# Nanobody substitutions against Streptomyces FdhE

The target is the formate dehydrogenase maturation protein FdhE from Streptomyces, or possibly one domain of it. The site consists of several helices and a beta strand, and the binder is a 123-residue nanobody.

Target sequence: MNAATAAGLLHLIAAEPTLLAAASADTSESDLDHRARNEDHPCLGCGSPARCAVIVNSTTAGPRWLDLCSACWHTVRRANHFAGQE

Starting nanobody: DVQLVESGGGLVQPGGSLRLSCAASGFTVSTAIMGWFRQAPGKEREFIGAIVSDGGKTFYAVSEWGRFTISRDNSKNTLYLQMNSLRPEDTAVYYCAALVRDPSSPRILYLYWGQGTLVTVSS

The two are predicted to dock like this:
């Protein structure tokens, strides 16, 4: 059910972005914090309670919520790490 | 700003090989999660595989049977798909995609697509 790697998340997000809940075009940093702290959403990667809320902007579907637990968020951050990794 | 441009598609005979390129601008390919997809006429877009920034590790859909290899060349800011032992069922438009982090806001990601390159496998 859930992707354990950043590659699996790309697959899930790209294949059916409309399955992710729509976010407002006006979503702010404080809205991300509010969602993570005050709403209950399952982590896309593993199904555990999400602790981080992320926006994925899709040209075909607009902004979408990507909800992740701490572990899955760490995995995504490592996969998108700005350091020139090979 | 961000652009992905696929090239290298064309007509090839069954059993042949083809290398597709995805030239990226507006971000550095080594910092993104990137992948290849394809879409045959009348079918849904199909995942082929991906490469991630962390160590350049690759992941492939099981159905590829080892015929396809994803690689990147950081000096050319380009992603590649090497396709071998091509079959008529590989006929499709091939797309690259990138999941790119906003430089200022790590919780903001962007999904970008190229416009695609057509591969036709026919005798």
């Amino acid at each position: 059910m859930n992707a354990a790697t950043a590659a699996g998340l790309l697959h899930l997000i790209a294949a059916e972005p409309t399955l992710l809940a729509a976010a407002s075009a006006d979503t702010s940093e404080s809205d991300l914090d509010h969602r993570a702290r005050n709403e209950d959403h399952p982590c896309l990667g593993c199904g555990s309670p999400a602790r981080c809320a992320v926006i994925v902007n899709s040209t075909t579907a607009g902004p979408r919520w990507l909800d992740l637990c701490s572990a899955c968020w760490h995995t995504v951050r490592r996969a998108n790490h700005f350091a020139g990794q090979e | 700003d961000v652009q992905l441009v696929e090239s290298g598609g064309g007509l090839v005979q069954p059993g042949g090989s083809l290398r597709l390129s995805c030239a990226a601008s507006g971000f550095t390919v080594s910092t993104a999660i990137m992948g290849w997809f394809r879409q045959a006429p009348g079918k849904e877009r199909e995942f082929i595989g991906a490469i991630v920034s962390d160590g350049g590790k690759t992941f492939y859909a099981v159905s590829e049977w080892g015929r396809f290899t994803i690689s990147r060349d950081n000096s050319k800011n380009t992603l590649y798909l090497q396709m071998n032992s091509l079959r008529p069922e590989d006929t499709a438009v091939y797309y690259c995609a990138a999941l790119v982090r906003d430089p200022s806001s790590p919780r903001i990601l962007y999904l970008y697509w190229g416009q695609g390159t057509l591969v036709t496998v026919s005798s």

All structures and binding effects described here are computed predictions, and none has been measured in a laboratory. Numbering runs sequentially along each chain, without an antibody scheme. Each step makes a substitution in the reference, meaning the best design so far.

## Step 1: S30N

S30, in CDR1, has no consistent contact with the target. Does S30N make a better binder than the reference?

No, it is predicted to be a poorer one. The variant cannot be placed confidently on the target, and the contacts do not explain why.

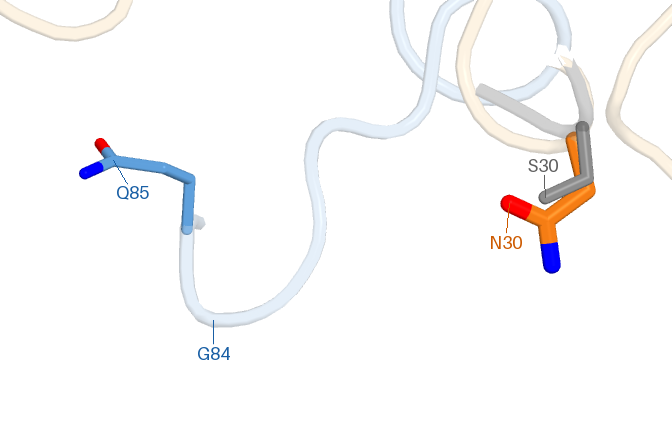
S30N is shown with target G84 and Q85, with the old side chain in gray, the new one in orange and target residues in blue. The close-ups each come from a single predicted structure, whose polar contacts are dashed; the discussion ignores those that don't recur across predictions.

## Step 2: M34F

M34, also in CDR1, only grazes target L10. What binding outcome should we expect from M34F?

Binding is predicted to be comparable, so M34 stays. Phenylalanine likewise just brushes L10, which suggests that the ring adds little useful surface.

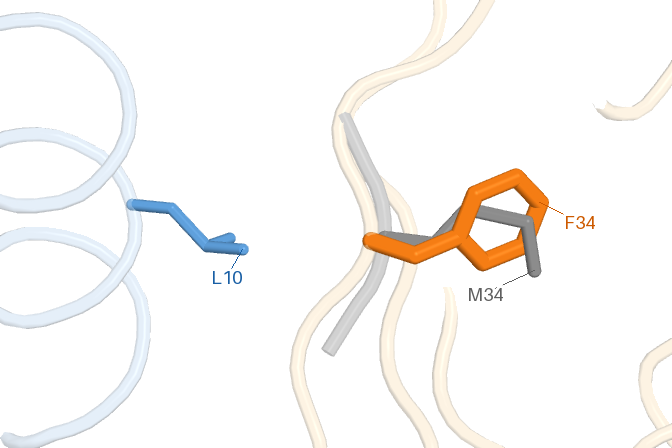
M34F is shown with target L10.

## Step 3: R107K

R107, in CDR3, forms salt bridges with target E29 and D33, lies against L32, C52, V54 and W73, and pairs its backbone with I55. What does R107K do to target engagement?

Engagement is predicted to weaken, and R107 stays. Lysine keeps the backbone bond and most of the packing but loses the salt bridges. Its shorter side chain and single amino group probably span the acidic patch less well.

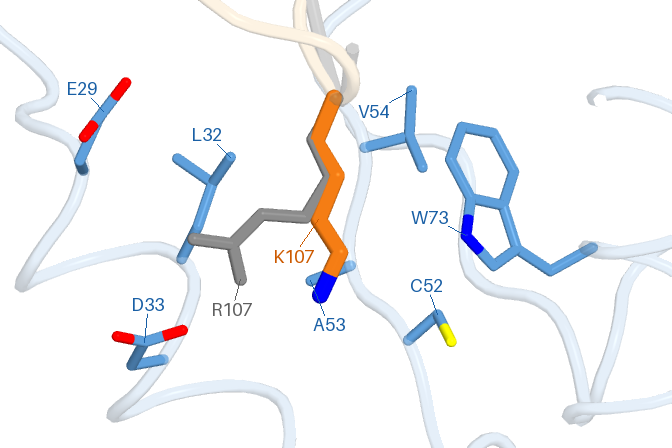
R107K is shown with target residues including E29, L32, D33 and W73.

## Step 4: R107V

R107V puts a small, branched hydrophobic residue where arginine meets target E29 and D33. Is this version a better binder?

No, it is modelled as poorer and is set aside. No reliable bound arrangement emerges, plausibly because valine offers neither charge nor reach.

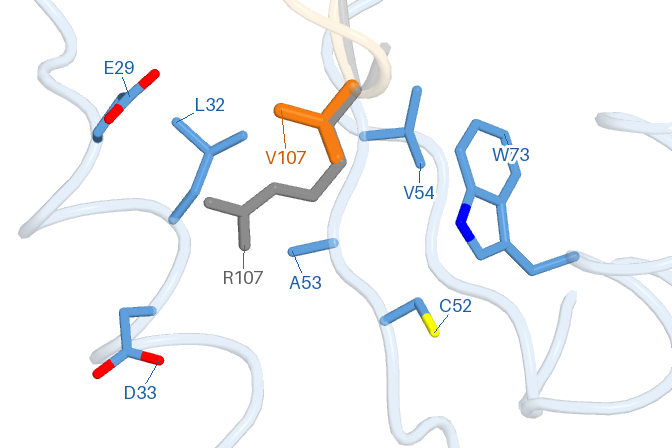
R107V is shown with target residues including E29, D33 and V54.

## Step 5: T31Y

T31, in CDR1, hydrogen-bonds through its backbone to target N80 and rests against F82. How should T31Y compare with the reference?

Expected binding is about the same, so T31 stays. Tyrosine makes a backbone bond with target H81 and touches H81, F82 and A83, while binder R107 loses contact with target W73. The gains and losses may cancel.

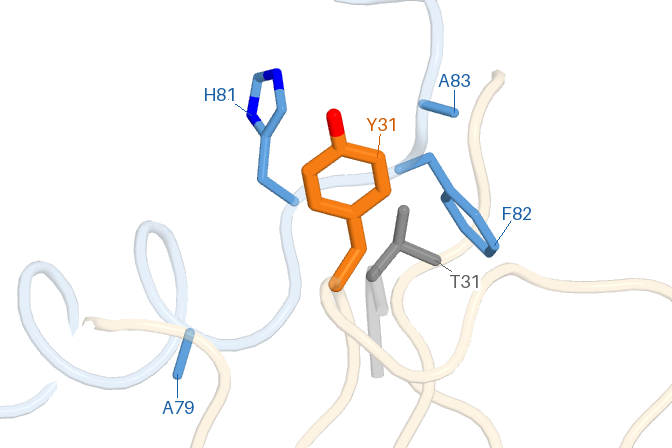
T31Y is shown with target A79, H81, F82 and A83.

## Step 6: Y110I

Y110, in CDR3, leans on target N57. What is the consequence of Y110I for engagement?

The prediction is weaker engagement, and the reference stands. The variant's placement is too uncertain to assign contacts. One possibility is that a branched, wholly nonpolar side chain is a poor neighbour for the amide of N57.

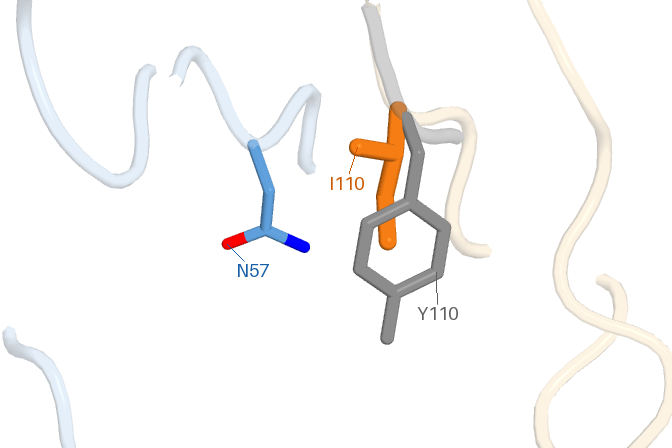
Y110I, laid onto the reference's pose, is shown with target N57.

## Step 7: T31N

T31N replaces the threonine beside target N80 and F82 with an amide-bearing residue. Does it improve on the reference?

No, the two are predicted to be on par, and T31 remains. Asparagine touches target H81 and bonds to its backbone. Binder F59 gains contact with target A4, while binder R107 loses target W73. All three residues tried here bond through the backbone, which may explain the tolerance.

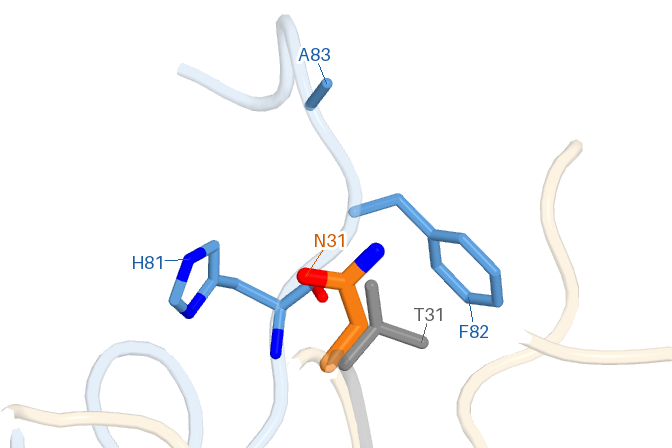
T31N is shown with target H81, F82 and A83.

## Step 8: L99M

The backbone of L99, in CDR3, hydrogen-bonds to target N80. What is the expected outcome of L99M?

Binding is predicted to be impaired, so L99 stays. Methionine lacks that bond and only skims target L10, I13 and N80, although binder F59 and L111 gain contacts with target A4 and I13, respectively. Branched leucine may seat the loop better than flexible methionine.

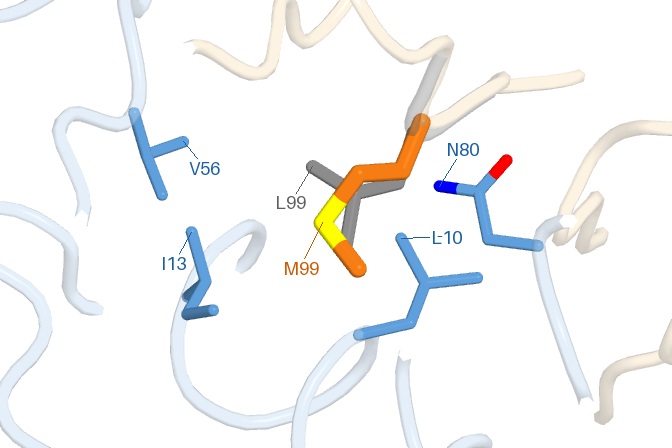
L99M is shown with target L10, I13, V56 and N80.

## Step 9: Y110N

Y110N exchanges the ring lying against target N57 for a small amide. How does engagement respond?

Predicted engagement is far stronger, and the Y110N design becomes the reference. N110 hydrogen-bonds to N57, a natural pairing because amides both donate and accept.

The wider interface shifts too. Binder F59 gains target A3 and A4, binder L111 gains target I13, and binder E44 no longer sits near the like-charged target E16, while binder R107 loses target C52 and V54. The benefit may come from both the new bond and this resettling.

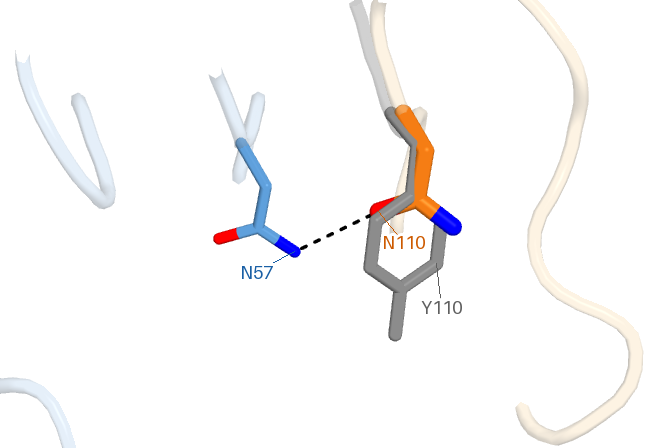
Y110N is shown with target N57.

## Step 10: L109H

L109, in CDR3, sits against target V54 and pairs its backbone with I55 and N57. Is the L109H version better than the new reference?

No, it is predicted to bind less well, and L109 stays. Histidine preserves the backbone pairing but trades V54 for target W73, and binder T31 loses contact with target H81. A polar ring probably suits this hydrophobic face less well.

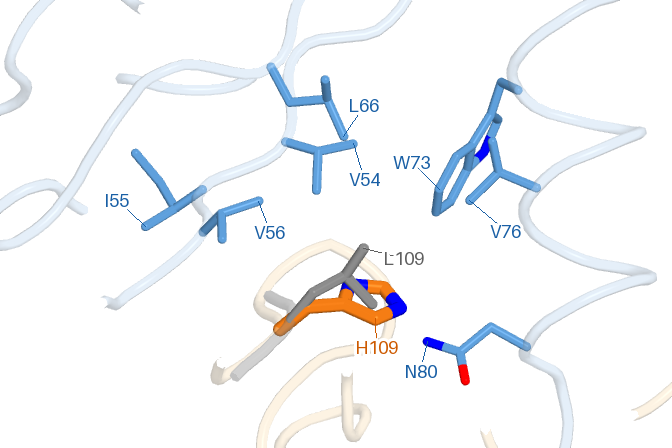
L109H is shown with target residues including V54, V56 and W73.

## Step 11: R107V alongside N110

Binder R107 now forms salt bridges with target E29 and D33, touches L32 and bonds to the I55 backbone. What should we expect of R107V in this setting?

Modelled binding is impaired, and arginine stays. Valine keeps the L32 contact and backbone bond but cannot form salt bridges, which is the likely cost. Binder T31 and L111 also lose target H81 and I13, respectively.

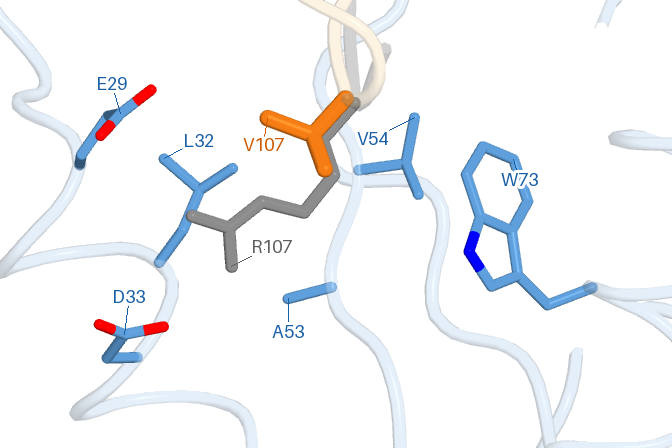
R107V is shown with target residues including E29, L32 and D33.

## Step 12: N110S

Binder N110 hydrogen-bonds to target N57. What does N110S mean for engagement?

Engagement is expected to weaken, so N110 stays. Serine makes only glancing contact with N57, and the bond is gone. Polarity alone seems insufficient without the amide's reach and geometry.

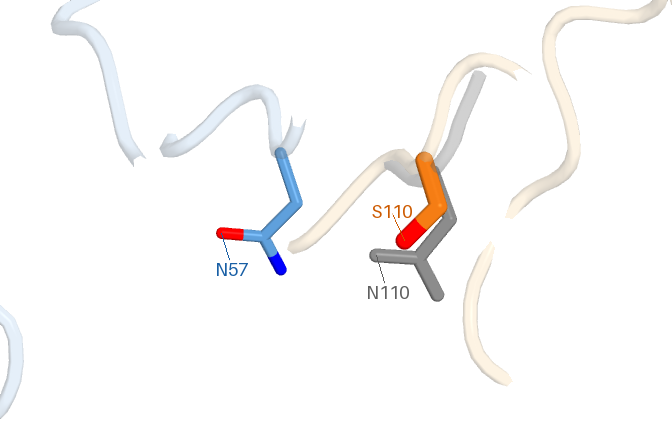
N110S is shown with target N57.

## Step 13: R107K alongside N110

R107K changes the positive group facing target E29 and D33. Does it give a better binder in this background?

No, the prediction is a poorer binder, and the reference is unchanged. Lysine keeps the D33 salt bridge and I55 backbone bond and touches target L32, C52 and W73, while binder V52 gains target A3. The added packing apparently does not repay the lost bridge to E29.

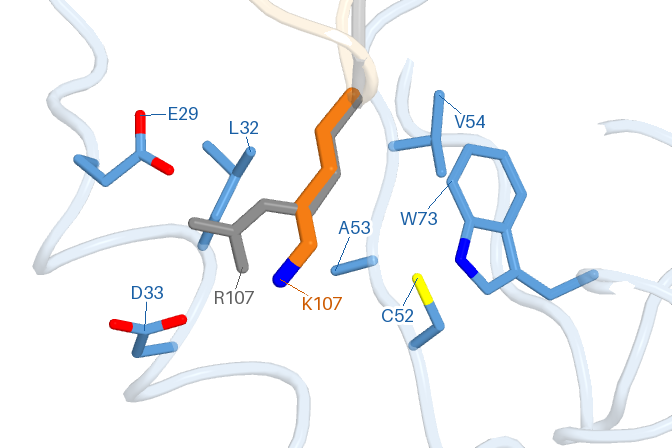
R107K is shown with target residues including E29, D33, C52 and W73.

## Step 14: L111F

L111, in CDR3, contacts target I13, A14 and S58 and pairs its backbone with N57. How is L111F expected to fare?

Binding is predicted to improve, and L111F joins Y110N in the reference. Phenylalanine retains the backbone bond and the I13 and A14 contacts, giving up S58 and reaching target L10. The larger ring probably covers this hydrophobic helix face more fully.

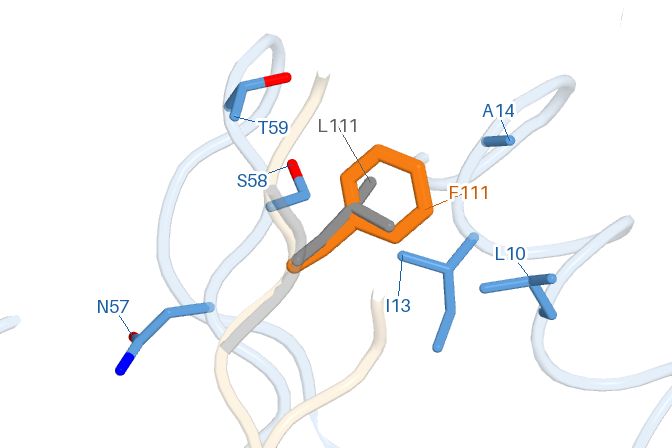
L111F is shown with target residues including L10, I13, A14 and S58.

## Step 15: R101A

R101, in CDR3, rests against target F82. What is the consequence of R101A for engagement?

Essentially no change is predicted, and R101 stays. Alanine still touches F82, suggesting that arginine's length and charge contribute little here.

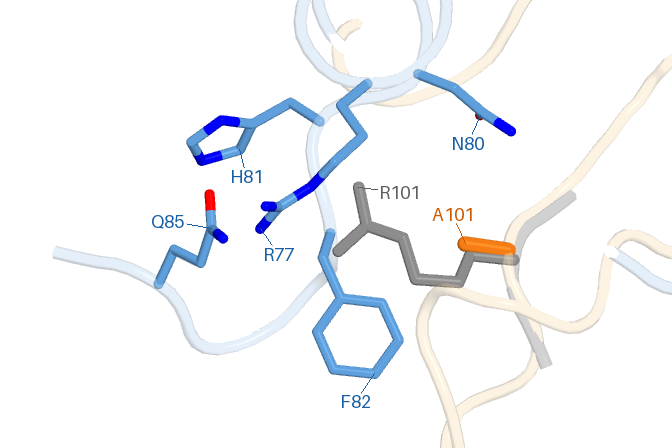
R101A is shown with target residues including R77, H81 and F82.

## Step 16: R101D

R101D reverses the charge of the residue touching target F82. Is the result a better binder?

No, it is modelled as on par and is not carried forward. Aspartate has no persistent target contact, so this position's contact with F82 appears dispensable.

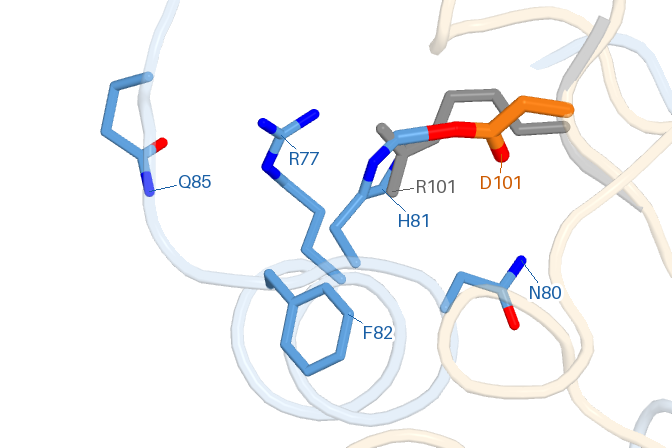
R101D is shown with target residues including R77, N80 and F82.

## Step 17: I108T

I108, in CDR3, makes only light contact with target V54, I55 and N57 in the reference. What outcome is expected for I108T?

Predicted binding is comparable, and I108 stays. Threonine settles against I55, while binder S105 loses a hydrogen bond to target E29. Both side chains are beta-branched and suit strands, which may make them interchangeable here.

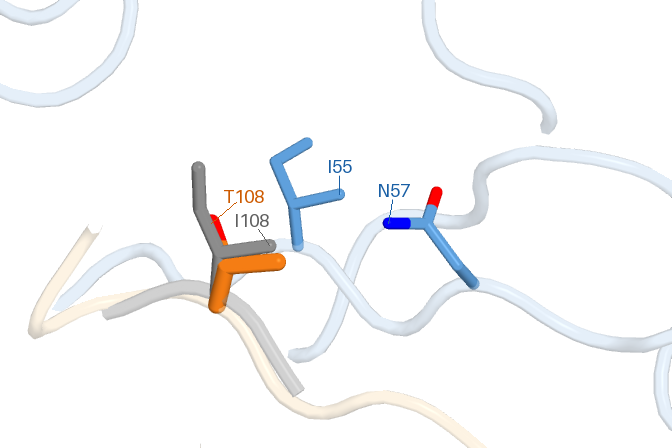
I108T is shown with target I55 and N57.

## Step 18: R101Y

R101Y places an aromatic ring where arginine meets target F82. What happens to engagement?

Computed engagement is about the same, so R101 remains. Tyrosine contacts target W73, N80, H81 and F82 and hydrogen-bonds to the N80 backbone. The contacts do not explain why this brings no gain.

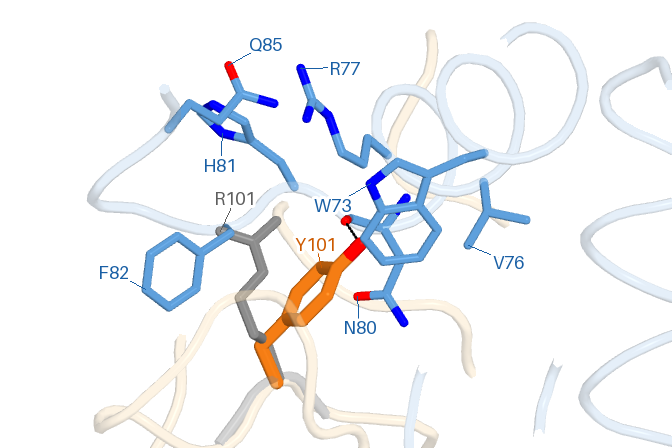
R101Y is shown with target residues including W73, N80, H81 and F82.

## The design with Y110N and L111F

The best design overall carries Y110N and L111F. It is predicted to bind far better than the starting nanobody, and its interface is modelled with confidence.

Final sequence: DVQLVESGGGLVQPGGSLRLSCAASGFTVSTAIMGWFRQAPGKEREFIGAIVSDGGKTFYAVSEWGRFTISRDNSKNTLYLQMNSLRPEDTAVYYCAALVRDPSSPRILNFYWGQGTLVTVSS

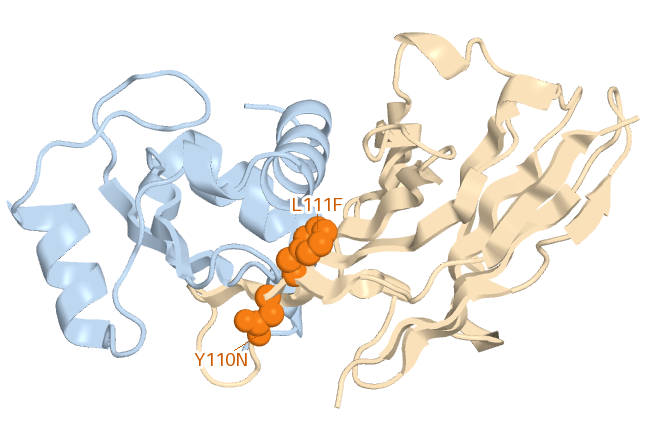
The whole final complex is shown with the target in pale blue, the binder in pale orange and the side chains from Y110N and L111F as orange spheres.

## What this target wants from a binder

The predictions favor a CDR3 whose backbone pairs with the target strand at I55 and N57, with specific side chains along that stretch. Binder position 107 calls for arginine to reach target E29 and D33, and 109 for leucine against target V54 and V56. Position 110 does best with asparagine bonding to target N57, and 111 with phenylalanine over target L10, I13 and A14.

Around this core, binder I33, F37, F47 and F59 cover the target's N-terminal helix, while binder S53 and D54 engage the target stretch from R78 to H81. These binder positions are not varied, so their preferences remain open.

The predictions disfavor lysine or valine at binder position 107, histidine at 109, isoleucine, serine or a return to tyrosine at 110, methionine at 99 and asparagine at 30. Positions 31, 34, 101 and 108 tolerate the substitutions tried, but extra contact there brings no predicted gain in binding.